Client: The target is UPF0301 protein CMH56_10225, from Myxococcia. The binder is a nanobody, numbered sequentially along its chain.
Target sequence: MDADLKQNTPQPGFLIAPPSLQDPNFKEAVVIICVQESEGAMGFVLNRPSGLQLHAILKDLEINPKVKDREVLAGGPVSNYAGFVLYEHPPDEPLAPGLFVSETVSITPSLEVLERAALDQMPGRFELLLGYAGWGPGQLENEMKKGGWLHCEYEPELLFDVPVDKRWEEIFSRMGFSPLAFMNVPGGAQA
Starting binder sequence: QVQLQESGGGLVQPGGSLRLSCAASGSIFSHDWMGWYRQAPGKQREPVAISPSDTFTLYAEPVKGRFTISRDNAQNKVYLQMNSLKPEDTAVYYCWLIDLERRTESWGQGTQVTVSS
Everything said here about structure or ranking is a prediction computed from modelled complexes of the two proteins, not a measurement. The first variant is I50H. Ile50 sits in CDR2, one of the nanobody's three binding loops. What happens when it becomes histidine?

Consultant: I50H ranks far lower than the parent sequence, which stays as it is. In the parent, Ile50 only grazes the target's Gly98. With His50 the model no longer settles on a trustworthy placement for the binder, so there are no new contacts to read. The likely reason is polarity: histidine puts a polar ring where a purely greasy side chain had been. The size of the predicted loss is more than the light contact at Gly98 would suggest.

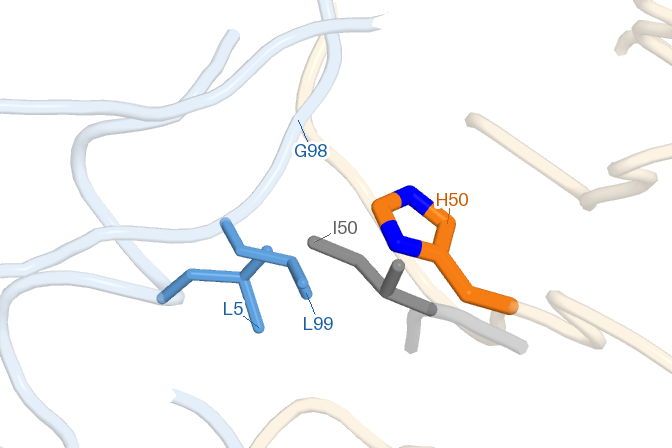
Close-up of I50H near target residues Leu5, Gly98 and Leu99, with the old side chain in gray, the new one in orange and the target's residues in blue. The close-ups each come from a single predicted structure, whose polar contacts are dashed; the discussion ignores those that don't recur across predictions.

Client: The next variant has two changes, T55Y in CDR2 and R103G in CDR3. Thr55 lightly touches the target's Glu39. Arg103 lies against Leu61 and hydrogen-bonds to the backbone of Tyr81. How does the pair do?

Consultant: It ranks higher, so T55Y/R103G becomes the new parent sequence. Tyr55 still makes only light contact with Glu39. At 103 the arginine's contacts with Leu61 and Tyr81 disappear, and Gly103 instead forms a backbone-to-backbone hydrogen bond with the target's Leu111. Elsewhere, the binder's Trp33 now also rests on Gly98. The new backbone bond may help make up for the lost arginine contacts, but the two changes came together, so the predicted gain can't be assigned to either one.

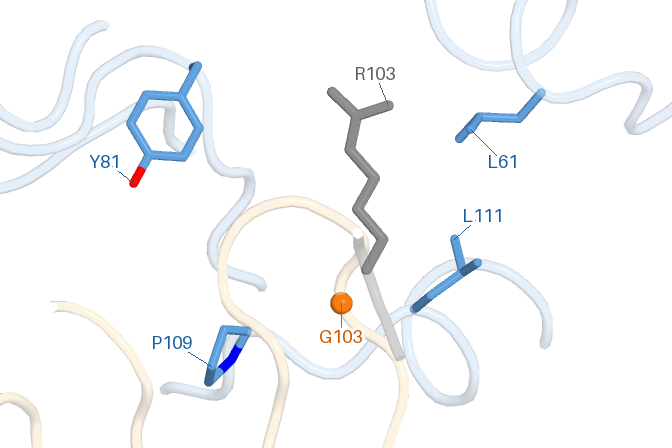
Close-up of R103G near target residues Leu61, Tyr81, Pro109 and Leu111.

Client: From that parent, consider S53G/L100Y. Ser53, in CDR2, is just within reach of the target's Tyr132. Leu100, in CDR3, nestles against Ala82, Phe84 and Pro109. What do glycine and tyrosine do there?

Consultant: The variant falls far below the parent, which is kept. The model loses its confident placement, so neither Gly53 nor Tyr100 has contacts worth interpreting. Leu100 had the more substantial role, filling a nonpolar patch. Tyrosine is larger and carries a polar hydroxyl, which may suit that patch poorly. That is only an inference, because S53G was changed at the same time.

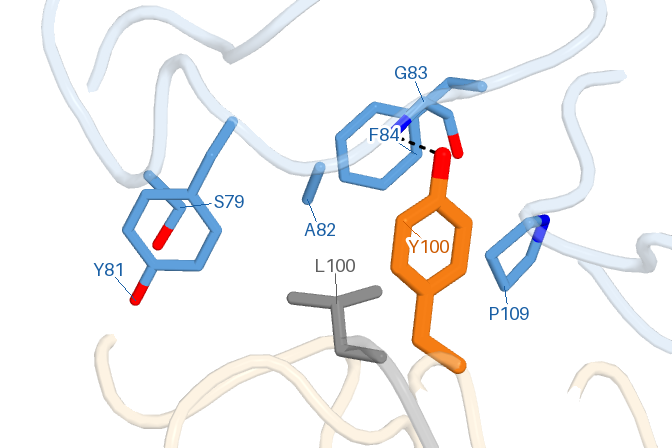
Close-up of L100Y near target residues Ser79, Tyr81, Ala82, Gly83, Phe84 and Pro109.

Client: Now F56Y/G103F. Phe56, in CDR2, covers the target's Val35, Gly40, Ala41 and Met42, while Gly103 holds the backbone bond to Leu111. Does the parent change?

Consultant: No, the parent stands, because this pair ranks far lower. Again the model offers no reliable arrangement, and the contacts of both original residues can't be traced in the variant. Tyr56 would add a hydroxyl over a largely nonpolar surface, and Phe103 would put a bulky ring where there was no side chain. Either could be at fault, and this variant alone can't say which.

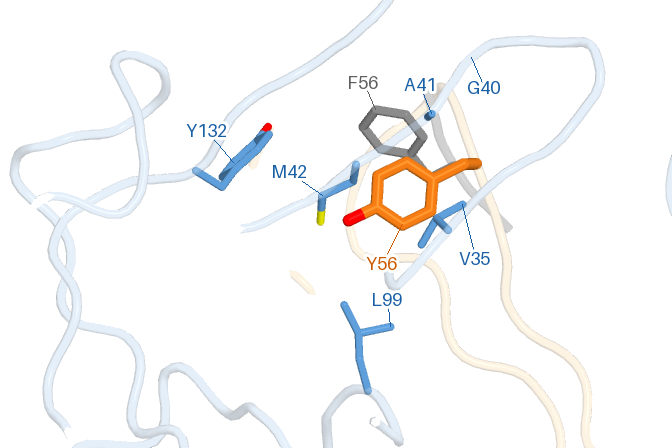
Close-up of F56Y, laid onto the earlier design's pose, near target residues Val35, Gly40, Ala41, Met42, Leu99 and Tyr132.

Client: What about P52T/Y55W? Both positions are in CDR2. Pro52 presses on the target's Met42, and Tyr55 lightly touches Glu39.

Consultant: This is another large predicted loss, and the parent is unchanged. Here the model does keep a readable interface. Thr52 has only slight contact with Met42 and Leu99, so the firm proline contact is gone. Trp55 turns up against Gly134 instead of Glu39, and the binder's Trp33 loses its contact with Gly98. Threonine is more polar than proline, which may weaken the hold on Met42, but the contribution of each change remains unresolved.

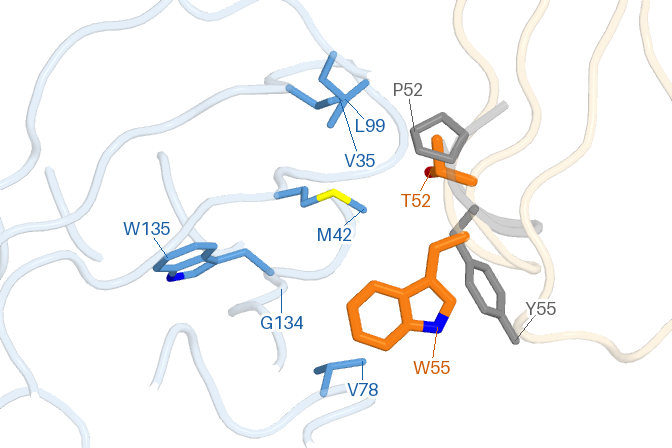
Close-up of Y55W and P52T near target residues Val35, Met42, Val78, Leu99, Gly134 and Trp135.

Client: Next is S53H/G103Y. Ser53 has its marginal contact with Tyr132, and Gly103 its backbone bond to Leu111. How do histidine and tyrosine fare?

Consultant: Far lower than the parent, which carries on unaltered. The model finds no dependable placement, so the Leu111 bond can't be assumed to survive. Both replacements are bigger than what they replace, and crowding is a plausible cause. With two changes in play, it can't be pinned on one position.

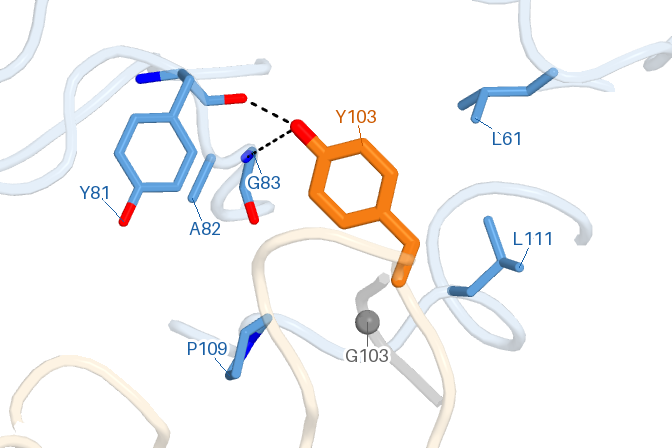
Close-up of G103Y near target residues Leu61, Tyr81, Ala82, Gly83, Pro109 and Leu111.

Client: Then take position 103 by itself, with G103E. What does a lone glutamate do in place of the glycine?

Consultant: It ranks far lower, and this time a single change accounts for the result. The parent keeps Gly103. Its backbone bond to Leu111 is no longer seen in any confident arrangement. Glutamate brings both bulk and a negative charge to a spot where glycine has no side chain at all, and either property could be the problem.

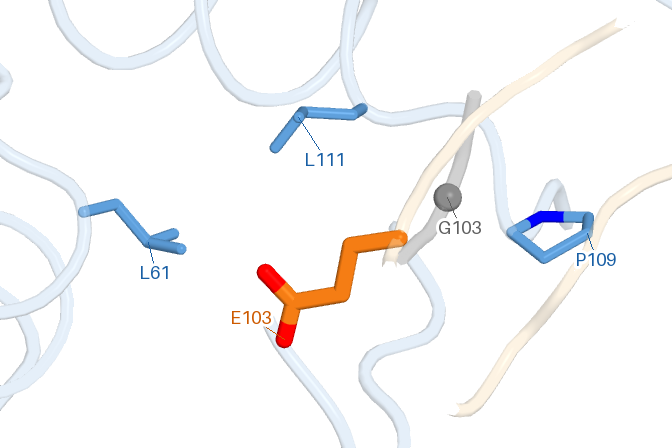
Close-up of G103E near target residues Leu61, Pro109 and Leu111.

Client: E105F is also a single change in CDR3. Glu105 hydrogen-bonds to the target's Ser110 and rests against it, but it also sits close to Glu112, which has the same charge. What does phenylalanine do?

Consultant: It ranks about level with the parent, so the parent is retained. Phe105 gives up the hydrogen bond but still lies against Ser110 and adds contact with Pro97. Trp33 loses its contact with Gly98. One reading is that losing a hydrogen bond is balanced by greasy contact and by removing a negative charge from near Glu112.

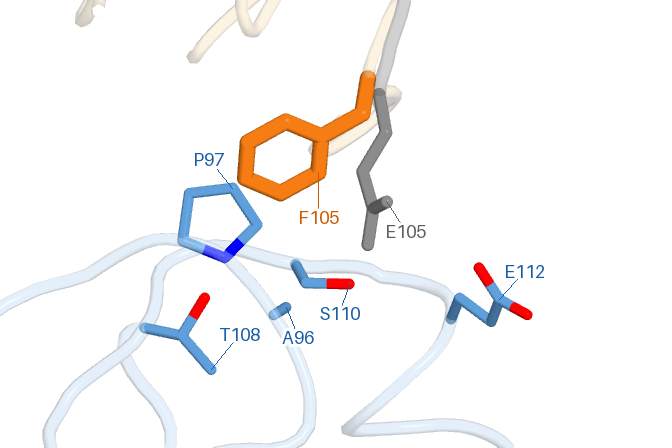
Close-up of E105F near target residues Ala96, Pro97, Thr108, Ser110 and Glu112.

Client: W33Q/F56Q replaces two aromatic residues with glutamine. Trp33, in CDR1, spans Met42, Phe84, Gly98, Leu99 and Pro109 on the target. Phe56 covers Val35, Gly40, Ala41 and Met42. What follows?

Consultant: A severe drop in rank follows, and the parent stays. The model can't place this variant with confidence. Together the two aromatic side chains cover much of the nonpolar surface, and glutamine is polar and has no ring to offer in return. That fits the predicted loss, though the variant doesn't show how much each position matters.

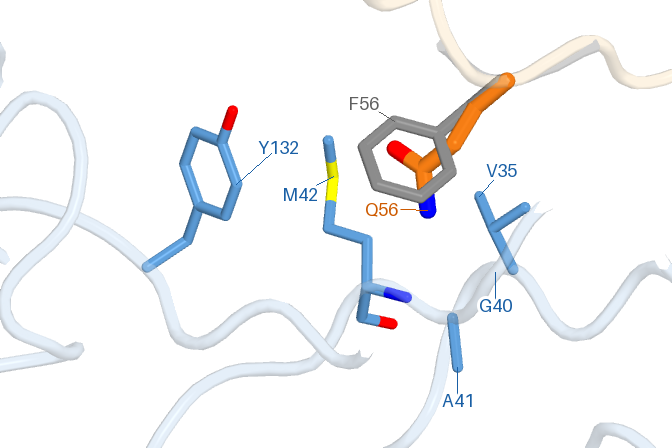
Close-up of F56Q, laid onto the earlier design's pose, near target residues Val35, Gly40, Ala41, Met42 and Tyr132.

Client: In CDR3, Ile98 lies against the target's Pro97 and Pro109. What does I98D do?

Consultant: I98D ranks far lower, and the parent keeps its isoleucine. No confident interface remains to compare. Aspartate places a negative charge where a greasy side chain met two prolines, and those offer nothing to balance it. Since this is the only change, the predicted loss belongs to position 98.

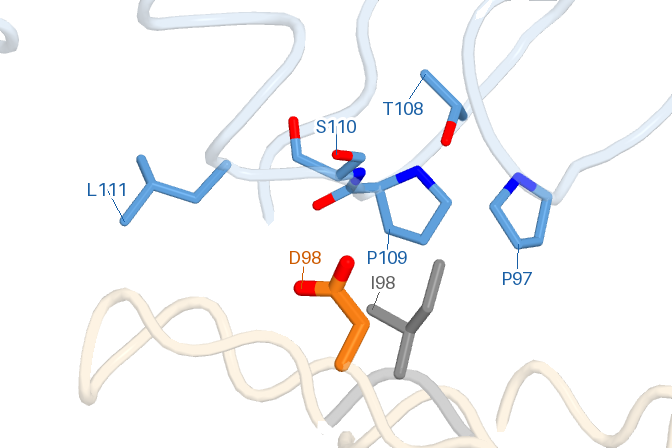
Close-up of I98D near target residues Pro97, Thr108, Pro109, Ser110 and Leu111.

Client: G103F appeared earlier alongside F56Y. How does it rank alone?

Consultant: Far below the parent, which is again kept. So G103F is enough by itself to cause a large predicted loss, and the earlier pair says little about F56Y. Phenylalanine is uncharged, so charge can't be the whole story at this position. The bulk of a side chain is the simpler explanation for both Phe103 and Glu103.

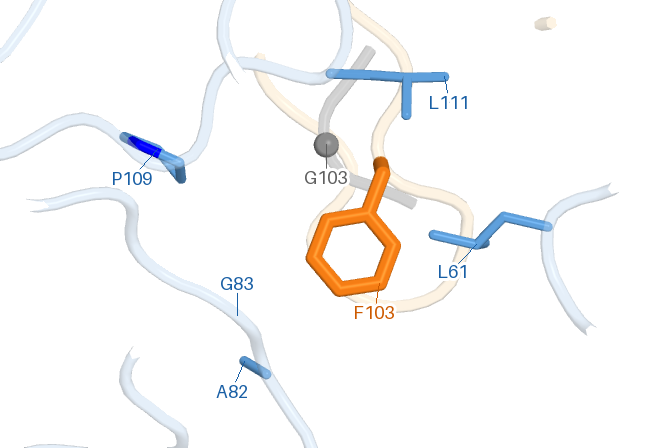
Close-up of G103F near target residues Leu61, Ala82, Gly83, Pro109 and Leu111.

Client: Position 56 also deserves a look by itself. F56L swaps the aromatic ring for a smaller greasy side chain. What is the result?

Consultant: It ranks higher, so F56L joins T55Y and R103G in the parent sequence. Leu56 still covers Val35, Gly40 and Met42, but no longer sits firmly on Ala41. The contacts therefore don't explain the predicted gain, since they shrink slightly. What they do show is that the nonpolar character of the position is preserved.

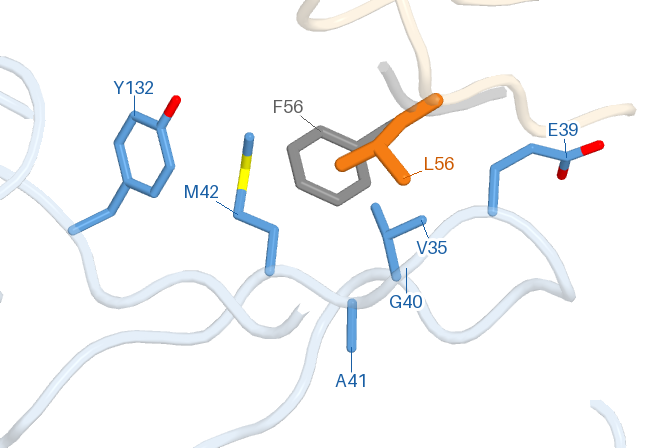
Close-up of F56L near target residues Val35, Glu39, Gly40, Ala41, Met42 and Tyr132.

Client: With Leu56 in place, consider T57R/W96V. Thr57, in CDR2, lightly touches Val35 and Glu37. Trp96, in CDR3, stacks against Pro97. Where does this variant land?

Consultant: It ranks lower, though not drastically, and the parent holds. Arg57 reaches Glu37 only lightly, so the opposite charges don't produce a clear pairing in the model. Val96 still meets Pro97, but with a much smaller surface than tryptophan, which may cost something. The binder's Tyr37 gains a hydrogen bond to the backbone of Gly98, while Ile50 loses its contact with that same glycine. The two changes can't be separated.

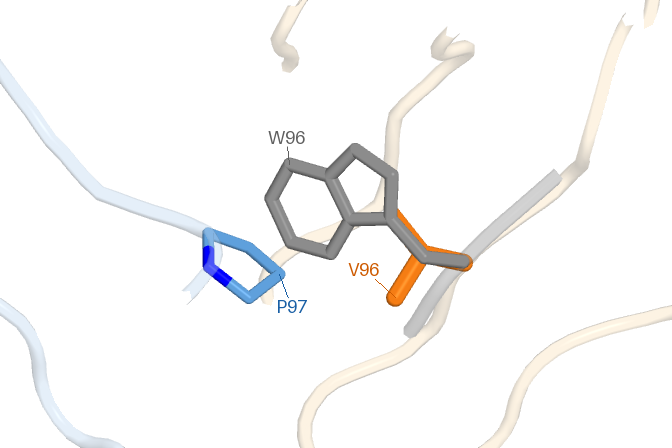
Close-up of W96V near target residue Pro97.

Client: Y55R/L100R introduces two arginines. Tyr55 has its light contact with Glu39, and Leu100 sits on Ala82, Phe84 and Pro109. What do the positive charges do?

Consultant: They accompany a very large predicted loss, so the parent is unchanged. The model has no confident placement for the variant. An arginine near Glu39 might sound attractive, but at position 100 the charge would face a nonpolar patch, which is the likelier source of trouble. That remains an inference from a paired change.

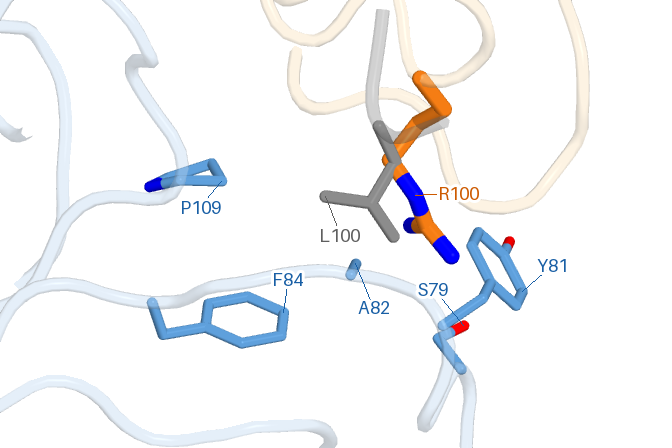
Close-up of L100R, laid onto the earlier design's pose, near target residues Ser79, Tyr81, Ala82, Phe84 and Pro109.

Client: Back at 105, E105D keeps the negative charge on a shorter side chain. How does it compare?

Consultant: It ranks lower, and the parent keeps Glu105. Asp105 retains the hydrogen bond and contact with Ser110, but is now pressed against Glu112 as well, so two like charges meet more closely. That may explain the predicted loss. There are knock-on shifts too: Ile98 trades Pro97 for Ser110, and Ile50 loses Gly98.

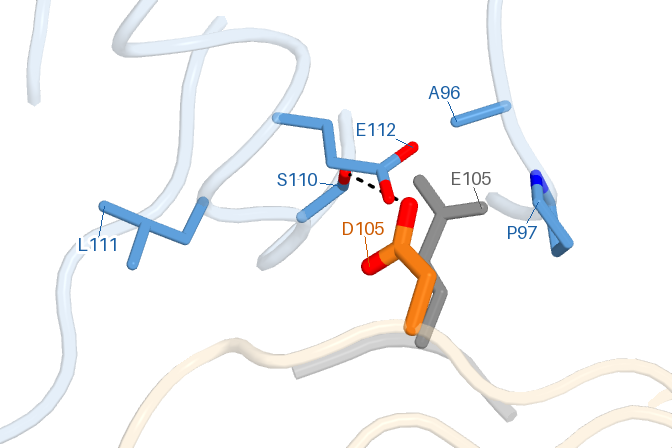
Close-up of E105D near target residues Ala96, Pro97, Ser110, Leu111 and Glu112.

Client: Next, H31D/L58K. His31, in CDR1, brushes Ser79 and Tyr81. Leu58, at the end of CDR2, is in light contact with Cys34, Glu37 and Leu99. What do the two charged residues do?

Consultant: The variant ranks higher, and both changes enter the parent sequence. Asp31 hydrogen-bonds to Tyr81. Lys58 hydrogen-bonds to the backbone of Cys34 and lies along Leu99. Ile98 also picks up Ser110, while the binder's Glu101 loses its contact with Tyr81. Two light contacts becoming hydrogen bonds is a reasonable explanation for the predicted gain, but the share due to each change is unknown.

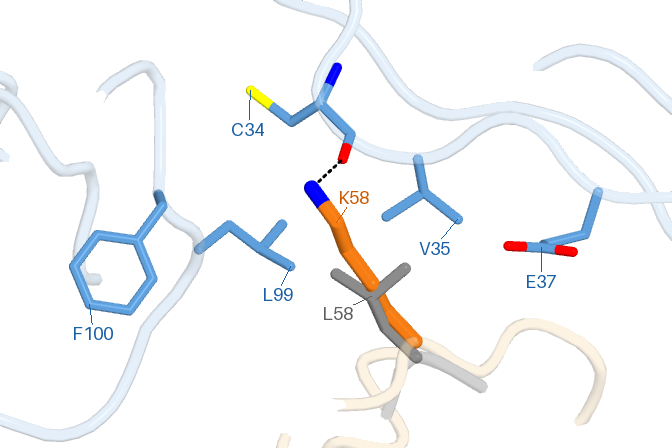
Close-up of L58K near target residues Cys34, Val35, Glu37, Leu99 and Phe100.

Client: From this parent, P52Q/L100A alters one residue that sits on Met42 and another that fills the patch of Ala82, Phe84 and Pro109. What is the effect?

Consultant: The variant ranks lower, and the parent is retained. Gln52 still rests on Met42, but Ala100 has only a faint contact with Ala82 and none with Phe84 or Pro109. Leu56 also loses its hold on Ala41 and Met42. Alanine is probably too small to fill the space leucine did, though P52Q may contribute as well.

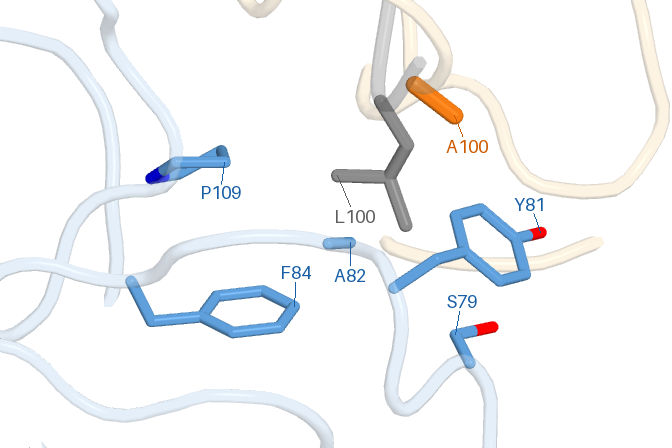
Close-up of L100A near target residues Ser79, Tyr81, Ala82, Phe84 and Pro109.

Client: Which sequence comes out on top overall, and how does it compare with the start?

Consultant: The best is the parent sequence carrying H31D, T55Y, F56L, L58K and R103G. It ranks far higher than the starting design, with a confidently modelled interface.
Final binder sequence: QVQLQESGGGLVQPGGSLRLSCAASGSIFSDDWMGWYRQAPGKQREPVAISPSDYLTKYAEPVKGRFTISRDNAQNKVYLQMNSLKPEDTAVYYCWLIDLERGTESWGQGTQVTVSS

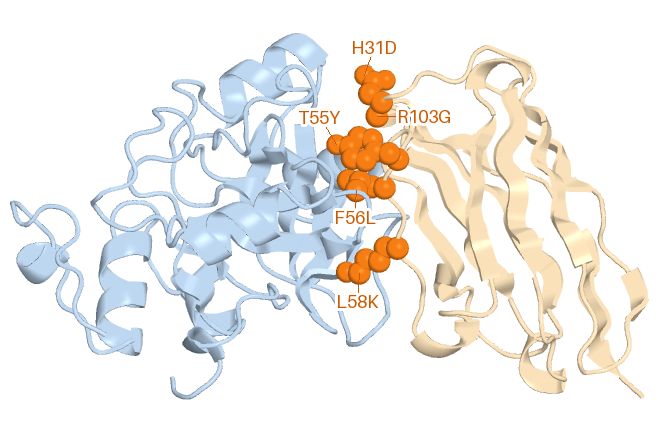
The whole final complex, with the target in pale blue, the binder in pale orange and the side chains that differ from the start as orange spheres.

Client: What, then, does this target want from a binder?

Consultant: The predictions favor a greasy core with a few well-placed polar contacts around it. In the core, Trp33 spans Met42, Phe84, Leu99 and Pro109, and Leu100 fills the patch of Ala82, Phe84 and Pro109. Tyrosine, arginine and alanine at 100 all accompany lower ranks, though always beside a second change. Ile98 should stay nonpolar against Pro97 and Pro109, since aspartate alone is very costly, and Ile50 shouldn't become histidine. At 56, leucine is favored over phenylalanine, while polar replacements there were seen only in losing pairs. Pro52 on Met42 and Trp96 on Pro97 also look worth keeping, with the same caution about paired changes.

Position 103 favors glycine in this parent, where its backbone meets Leu111. Phenylalanine and glutamate each fail there alone. The starting arginine did give a confident model, so the rule may depend on the surrounding sequence.

At the edges, Asp31 with Tyr81 and Lys58 with the Cys34 backbone are favored as a pair. Near Ser110 and Glu112, position 105 accepts glutamate or phenylalanine about equally, but not the shorter aspartate. The main things to avoid are charge against the nonpolar patches, side chains added at 103, and a negative charge pushed closer to Glu112.